# An antibody Fv against a DUF1902 domain-containing protein

The starting design is an antibody Fv that sits across a helix and a neighbouring loop of a DUF1902 domain-containing protein from a Gammaproteobacteria bacterium.

Target: MAVRYEPSILYKNFDITPIIRIFDDGTESAAQYIITDVEGNDIGDPVDSLGDACRLIDSLNEMLELDDISETTFAIANKRSA

Starting design: VH: QVQLQESGPGLVKPSETLSLTCTVSGGSLSGDLIFWGWIRQPPGKGLEWIGSINHSGRTFYNPSLKSRVTISVDTSKNQFSLKMNSMTAADTAVYYCARLQLNYDRPTFPIVGASIDYWGQGTLVTVSS VL: QSALTQPPSVSGAPGQRVAISCTGSSANILEGLDVHWYQQLPRTAPKLLIYGKDQRASGVPDRFSGSQSGTSASLVITGLQPEDEADYFCQSLDKSLKYTVFGTGTKVTVL

This is the structural model for those sequences.
């Protein structure tokens, strides 16, 4: 069994790499997508579409953008809007 | 297999700073779906999350403790640390370090949780004069 | 930050079924978020029991099961055994996805 790696797609500081498995009888799998960070670490398991990879990356980035500074800013904004 | 071990003093005087270190073995700190956390439990009481940090230094803190807590990470030593200022008798507790694994839902792929899949054995910290 | 609400204690005879509820408060919302469960045997660290609403951690017997609906989650122990006597905690993220929130804890007593 062999694996073909397609060219990576850069999305919001992550690489999304399509992979196709080639079985011993010559048949090919549907593409799966590996997500890696800039240091080469995998993000979860391979996913079944480019859209799924983008959705996971978006959800992770949204969570990581909400830091302690963001909390303070949010609390101040809420007080001013009252 | 990942193992976590707390280290630091078991006795702290009132108003002083607690400093604890967690050493991680059997795995690295890296991983974008991984956070490293501190949790405490006063004797006979429940669990209270103190805060978490990932390998790049992003932190989240319990709002009730945030003003006096700092969590840091040293990836070269495979360690993360807790500092808690202005200790009082109410801070006497067993302190655990832990690994949090972010969870996402399929097929929509939002982050929906963080499970604690590895715990240290805990270290008792007593605040006494 | 508010804790998730659990009953303080439940009890059962060996072989019986016990259930532990976990309910979100106004400060947090369980709807759409995964609830995890931990078992803490006397004088030990907690260990992961159920994650992702209903998935058993490695080595956990199938007499432990989890379920979740709306703002409520449940841990069920069937065929209760003496070694199941422990404290049980639920846990989730809060609705902002930044804070980890534990339940108040439930002591299971085997009669």
């Amino acid at each position: 069994m062999a694996v073909r790696y397609e060219p990576s797609i850069l999305y919001k500081n992550f690489d999304i790499t399509p992979i196709i498995r080639i079985f011993d009888d010559g048949t090919e799998s549907a593409a799966q997508y590996i997500i890696t960070d800039v240091e080469g670490n995998d993000i979860g398991d391979p996913v079944d579409s480019l859209g799924d990879a983008c959705r996971l990356i978006d959800s992770l980035n949204e969570m990581l953008e909400l830091d302690d500074i963001s909390e303070t800013t949010f609390a101040i904004a809420n007080k001013r809007s009252a | 297999q990942v193992q976590l071990q707390e280290s630091g003093p078991g006795l702290v005087k009132p108003s002083e700073t607690l400093s604890l270190t967690c050493t991680v073995s059997g795995g690295s700190l890296s991983g974008d779906l991984i956070f490293w956390g501190w949790i405490r439990q006063p004797p006979g009481k429940g669990l209270e999350w103190i805060g978490s940090i990932n390998h790049s230094g992003r932190t989240f803190y319990n709002p009730s403790l945030k003003s006096r807590v700092t969590i840091s990470v040293d990836t070269s030593k495979n360690q993360f640390s807790l500092k808690m200022n202005s200790m009082t008798a109410a801070d006497t507790a067993v302190y655990y370090c832990a690994r949090l694994q972010l969870n996402y839902d399929r097929p929509t792929f939002p982050i929906v949780g963080a499970s604690i899949d590895y715990w240290g054995q805990g270290t008792l910290v007593t605040v006494s004069s | 930050q508010s804790a998730l609400t659990q009953p303080p204690s439940v009890s059962g005879a060996p072989g019986q079924r016990v259930a532990i509820s976990c309910t979100g408060s106004s400060a947090n919302i369980l709807e759409g978020l995964d609830v995890h469960w931990y078992q803490q045997l006397p004088r030990t660290a907690p260990k992961l029991l159920i994650y992702g609403k209903d998935q058993r951690a490695s080595g956990v017997p199938d007499r432990f099961s989890g379920s979740q609906s709306g703002t409520s989650a449940s841990l069920v122990i069937t065929g209760l055994q003496p070694e199941d006597e422990a404290d049980y905690f639920c846990q989730s993220l809060d609705k902002s996805l930044k804070y980890t929130v534990f339940g108040t804890g439930t002591k299971v007593t085997v009669l």

Binder residues carry H: or L: for the heavy or light chain, numbered sequentially along each; residues without a prefix are the target's. Every structure and outcome here is a model's prediction, and binding has not been measured.

The heavy chain makes most of the contact. CDR-H3 lies along the helix from Asp52 to Met63, with a backbone hydrogen bond from H:Ile111 to Ser59. In CDR-H1, H:Asp32 sits by Asp37 and Ile43, H:Leu33 bridges Ile43 and Leu60, and H:Phe35 covers Met63 and Leu64. From CDR-H2, H:Arg58 reaches the helix end and pairs with Asp67, while L:Lys98 touches Leu66.

## H: proline 110 to lysine

This design scores above the start and becomes the running best. Both proline and lysine only graze Ser59 from CDR-H3, so contacts do not explain the gain. A freer backbone or a positive charge facing an acidic target might contribute.

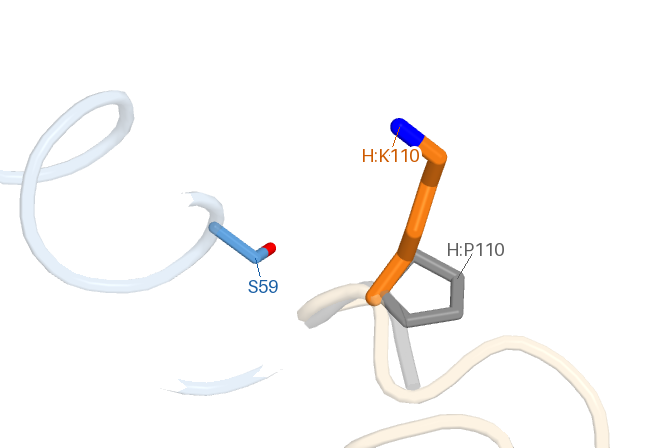
H: proline 110 to lysine near Ser59, with the old side chain gray, the new one orange and target residues blue. Throughout, dashed lines are the polar contacts of just the one model drawn; the text follows the consensus of the predictions, so the two can differ.

## H: aspartate 32 to lysine and H: phenylalanine 60 to tryptophan

The pair scores far below the running best and is dropped. H:Lys32 removes the like-charge pairing with Asp37, but trades contact with Asp37 and Ile43 for Asp42 and forms no salt bridge. In CDR-H2, H:Trp60 meets Leu64 where phenylalanine meets Met63. H:His55 gains a hydrogen bond to Glu39. Either mutation could be responsible for the fall.

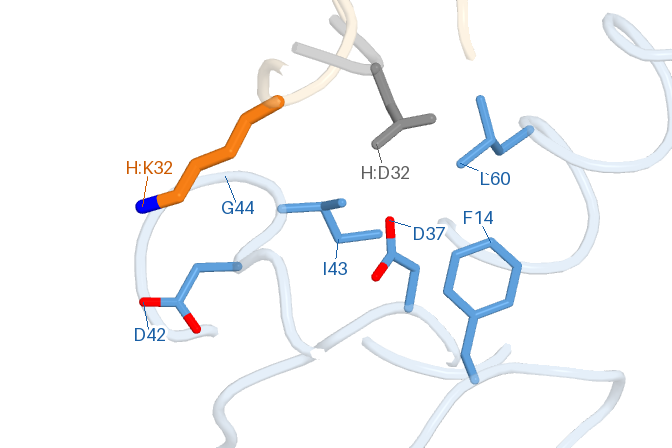
H: aspartate 32 to lysine, with Asp37, Asp42 and Ile43.

## H: arginine 58 to aspartate and H: phenylalanine 109 to isoleucine

Together these land far below the running best, and neither is kept. The model cannot place this binder reliably. Arginine's hydrogen bond to the Leu64 backbone is one that aspartate cannot donate, and branched isoleucine may fit poorly where H:Phe109 spans Val47, Asp52, Arg55 and Leu56.

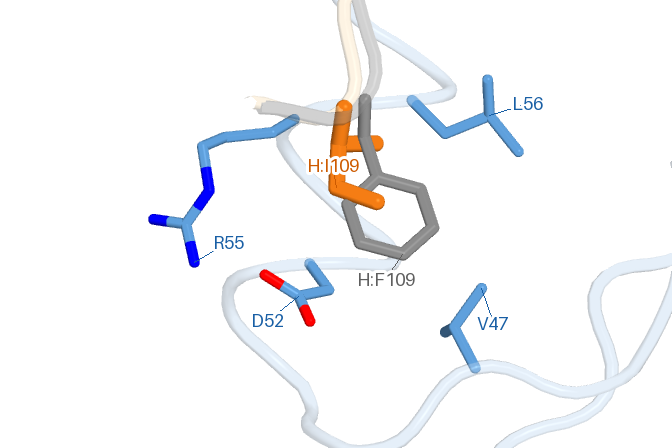
H: phenylalanine 109 to isoleucine, with Val47, Asp52, Arg55 and Leu56.

## H: arginine 58 to methionine

Methionine scores below the running best, so arginine stays. It still rests against Leu64 but loses the hydrogen bond to that residue's backbone. A donor seems useful here, as free carbonyls at a helix end need partners.

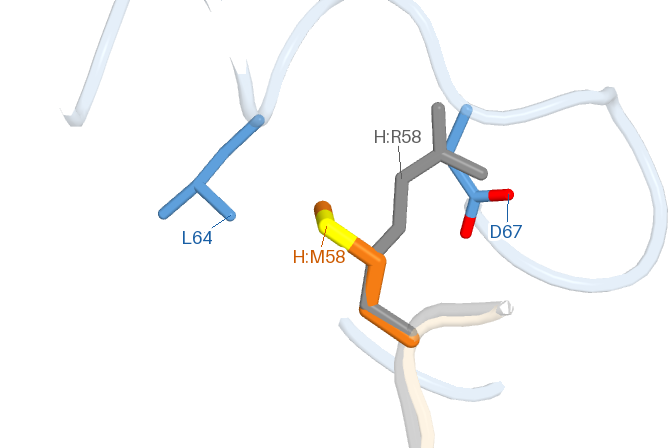
H: arginine 58 to methionine near Leu64 and Asp67, with the old binder laid onto the new pose.

## H: leucine 102 to glycine and H: tyrosine 104 to asparagine

This design falls far below the running best and is discarded. H:Leu102 covers Met63 and H:Tyr104 covers Leu56; with both shortened, no dependable placement emerges. Lost hydrophobic cover on the helix is a likely cause, though the shares cannot be separated.

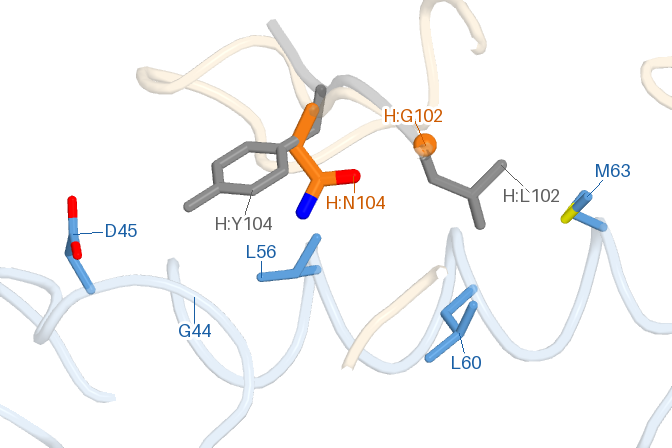
H: leucine 102 to glycine and H: tyrosine 104 to asparagine on the earlier pose, with Leu56, Leu60 and Met63.

## L: lysine 98 to proline

Proline scores about level with the running best and is not adopted. By this stage the CDR-L3 lysine has no lasting hold on the target. Proline touches Met63 and Leu66, but H:Leu33 leaves Leu60, which may cancel the gain.

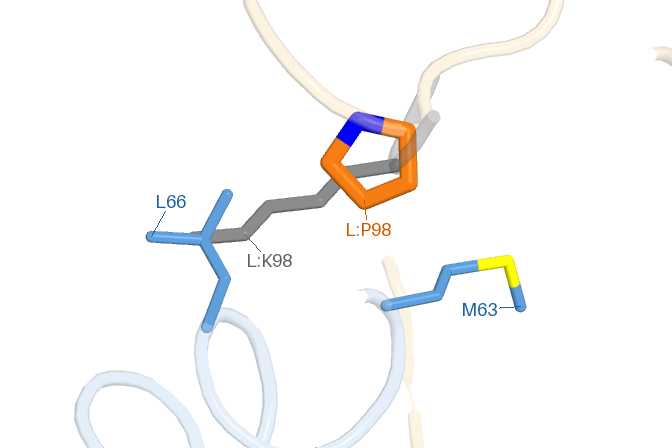
L: lysine 98 to proline near Met63 and Leu66, with the old binder laid onto the new pose.

## H: aspartate 32 to leucine and H: phenylalanine 109 to methionine

The result scores above the running best, and both mutations carry forward alongside H:Lys110. Leucine ends the repulsion with Asp37 and nestles among Phe14, Ile35, Thr36, Asp37, Asn41, Asp42 and Ile43, forming a backbone-to-backbone hydrogen bond with Asp42. H:Ser30 and H:His55 now meet Asn41, the histidine through a hydrogen bond. H:Met109 keeps the phenylalanine's partners. The visible change centres on H:Leu32, but neither mutation is tested alone.

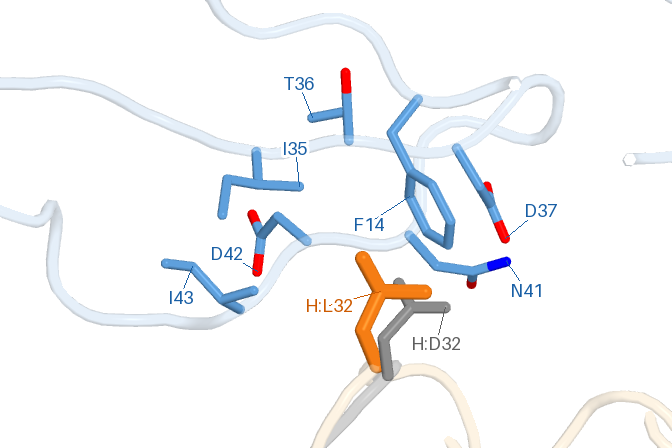
H: aspartate 32 to leucine among Phe14, Ile35, Asp37, Asp42 and Ile43, with the old binder laid onto the new pose.

## H: leucine 32 to asparagine and H: serine 56 to tyrosine

These score far below the running best and are set aside. H:Asn32 hydrogen-bonds to Asp37 and still touches Ile43, but gives up Phe14, Ile35 and the Asp42 backbone bond. H:Tyr56, replacing a CDR-H2 serine that stays clear of the target, also bonds to Asp37 and leans on Glu39. The new polar contacts apparently cannot replace the lost packing.

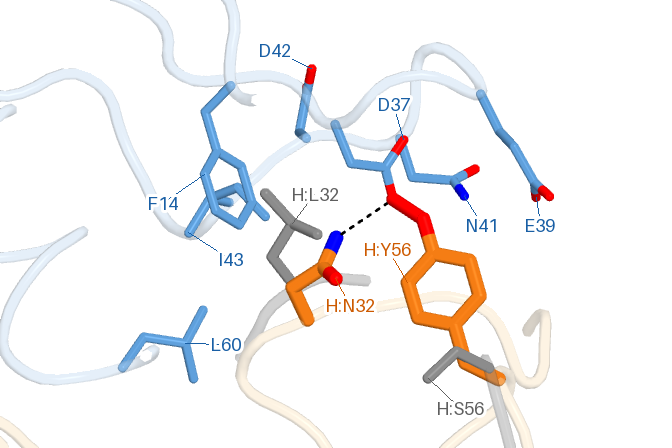
H: leucine 32 to asparagine and H: serine 56 to tyrosine, with Phe14, Asp37, Glu39 and Ile43.

## L: glutamate 31 to glycine

The score is essentially unchanged, and the running best stands. Neither residue engages the target from CDR-L1. Elsewhere, H:Arg58 gains a hydrogen bond to the Leu66 backbone while H:Phe60 slips off Leu64.

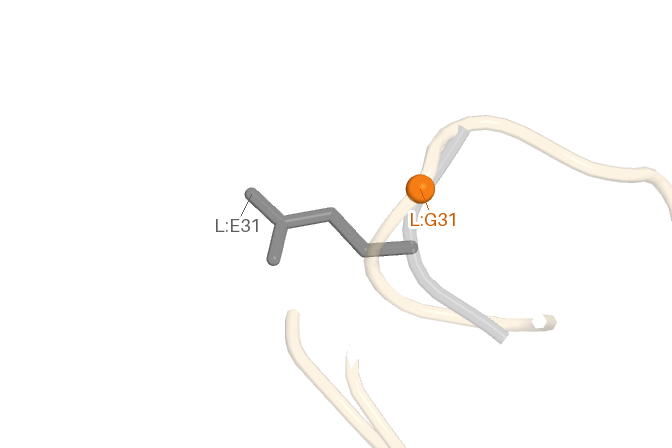
L: glutamate 31 to glycine, with the old binder laid onto the new pose and no target residue close enough to draw.

## L: isoleucine 29 to aspartate

Aspartate roughly ties with the running best and is not kept. This CDR-L1 position also lies outside the interface, which probably explains why an added charge is tolerated. H:Phe60 again leaves Leu64 without evident cost.

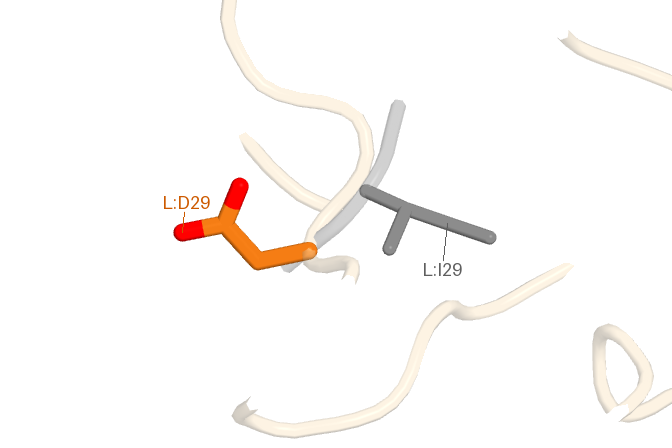
L: isoleucine 29 to aspartate, with no target residue close enough to draw.

## H: histidine 55 to serine

This design scores on a par with the running best, which keeps its histidine. Serine preserves the hydrogen bond from CDR-H2 to Asn41, though not the ring's packing. H:Gly31 and H:Ser56 gain hydrogen bonds to Asn41 and Glu39 respectively, and H:Leu32 takes over Leu60 from H:Leu33. A small polar group seems sufficient.

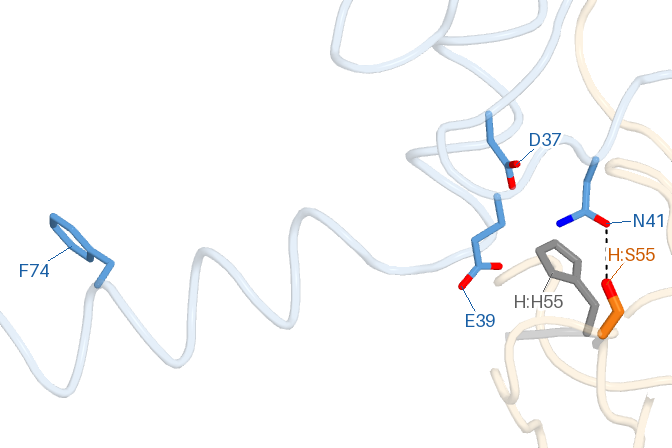
H: histidine 55 to serine, with Asp37, Glu39 and Asn41.

## H: leucine 32 to tyrosine

Tyrosine scores far below the running best and is rejected. It touches Phe14, Asp37, Ile43 and Leu60, but loses Ile35, Thr36, Asn41 and the Asp42 backbone bond. H:Ser30 and H:His55 also release Asn41. The ring is probably too bulky to seat as leucine does.

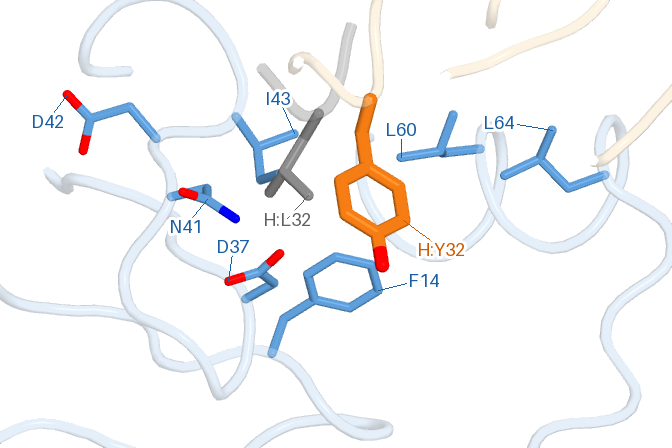
H: leucine 32 to tyrosine, with Phe14, Asp37, Asp42, Ile43 and Leu60.

## H: phenylalanine 35 to serine and H: phenylalanine 60 to asparagine

The two mutations score below the running best, so both rings stay. H:Phe35 covers Met63 and Leu64, and H:Phe60 adds to Leu64; neither small polar replacement holds contact. H:His55 loses its Asn41 bond, and a new salt bridge from H:Arg106 to Asp48 does not appear to compensate.

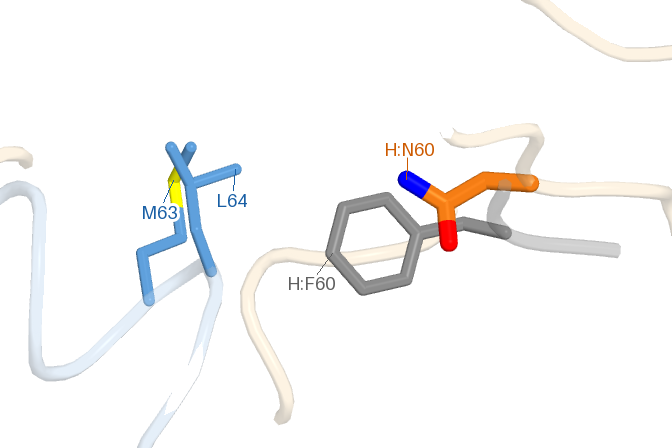
H: phenylalanine 60 to asparagine, with Met63 and Leu64.

## H: leucine 33 to isoleucine and H: serine 56 to arginine

This combination comes in below the running best and goes no further. H:Arg56 forms salt bridges with Asp37 and Glu39, but H:Ile33 keeps only Ile43, losing Leu60. H:Leu32 also loses Thr36 and its Asp42 backbone bond. Either mutation may unseat CDR-H1.

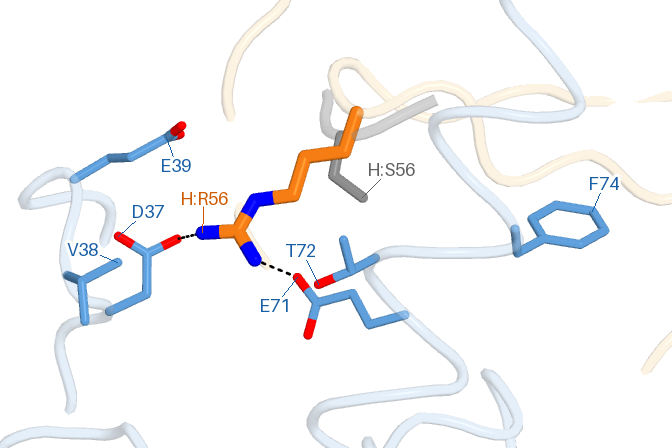
H: serine 56 to arginine, with Asp37 and Glu39.

## H: leucine 32 to asparagine

On its own, asparagine scores below the running best, and leucine remains. It again bonds to Asp37 and touches Ile43 while losing the deeper contacts, and H:Ser30 and H:His55 leave Asn41. Similar size without hydrophobicity appears insufficient. The larger drop alongside H:Tyr56 suggests that the tyrosine adds a cost of its own.

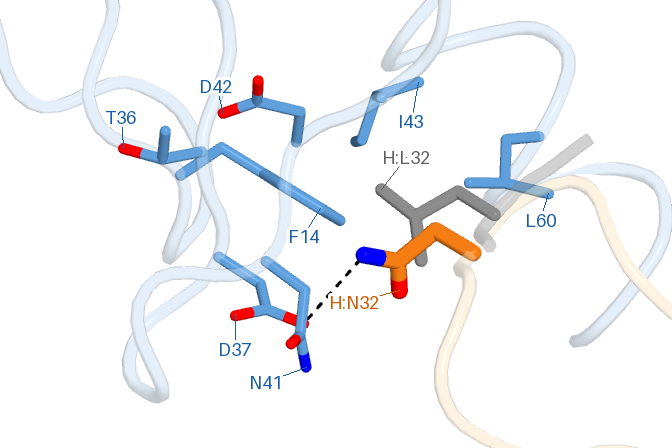
H: leucine 32 to asparagine, with Phe14, Asp37, Asp42 and Ile43.

## H: glycine 31 to serine and H: serine 56 to valine

The design scores below the running best, and neither mutation is retained. H:Gly31 brushes Asn41 and Asp42, whereas serine brushes Asp42 and Ile43. H:Val56, like the serine it replaces, stays off the target. H:Leu32 loses Thr36 and H:Leu33 loses Leu60, hinting at a shifted CDR-H1 without showing which mutation moves it.

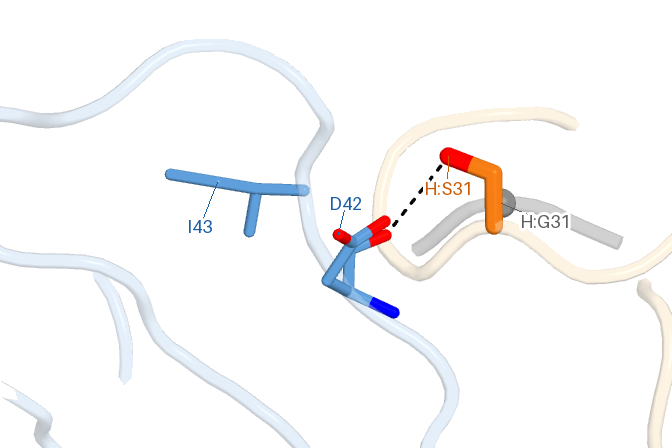
H: glycine 31 to serine, with Asp42 and Ile43.

## The final design and what the target favors

The best design overall combines H: proline 110 to lysine, H: aspartate 32 to leucine and H: phenylalanine 109 to methionine. It scores far above the start, with moderate confidence in its predicted interface.

Final design: VH: QVQLQESGPGLVKPSETLSLTCTVSGGSLSGLLIFWGWIRQPPGKGLEWIGSINHSGRTFYNPSLKSRVTISVDTSKNQFSLKMNSMTAADTAVYYCARLQLNYDRPTMKIVGASIDYWGQGTLVTVSS VL: QSALTQPPSVSGAPGQRVAISCTGSSANILEGLDVHWYQQLPRTAPKLLIYGKDQRASGVPDRFSGSQSGTSASLVITGLQPEDEADYFCQSLDKSLKYTVFGTGTKVTVL

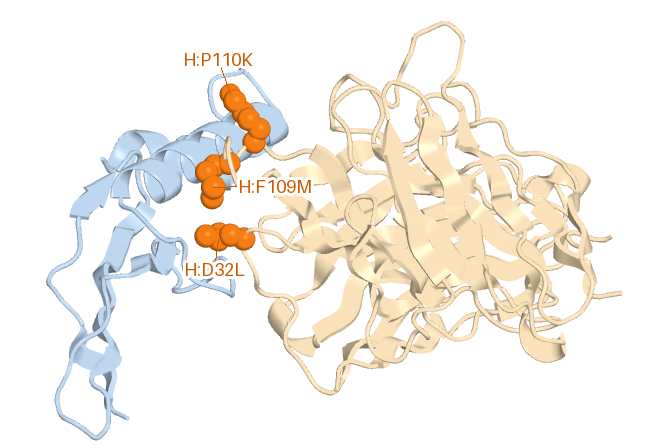
The final complex, with the target pale blue, the binder pale orange and side chains that differ from the start as orange spheres.

The predictions favor a medium-sized aliphatic side chain, H:Leu32, among Phe14, Ile35 and Ile43, with its backbone bonded to Asp42. Asparagine and tyrosine both fare worse there. Nearby Asn41 is served about equally by H:His55 or H:Ser55.

Along the helix, they favor hydrophobic cover: H:Met109 and H:Tyr104 on Leu56, H:Leu33 on Leu60, H:Leu102 on Met63, and H:Phe35 and H:Phe60 around Met63 and Leu64. Most of this evidence comes from paired mutations. H:Ile111 keeps its backbone bond to Ser59, lysine is preferred to proline beside it, and the helix end favors a donor such as H:Arg58, which now also pairs with Glu65.

The light-chain positions tested matter little. The predictions weigh against shrinking the helix-facing hydrophobic residues, and against buying polar contacts with Asp37 or Glu39 at the expense of CDR-H1 packing.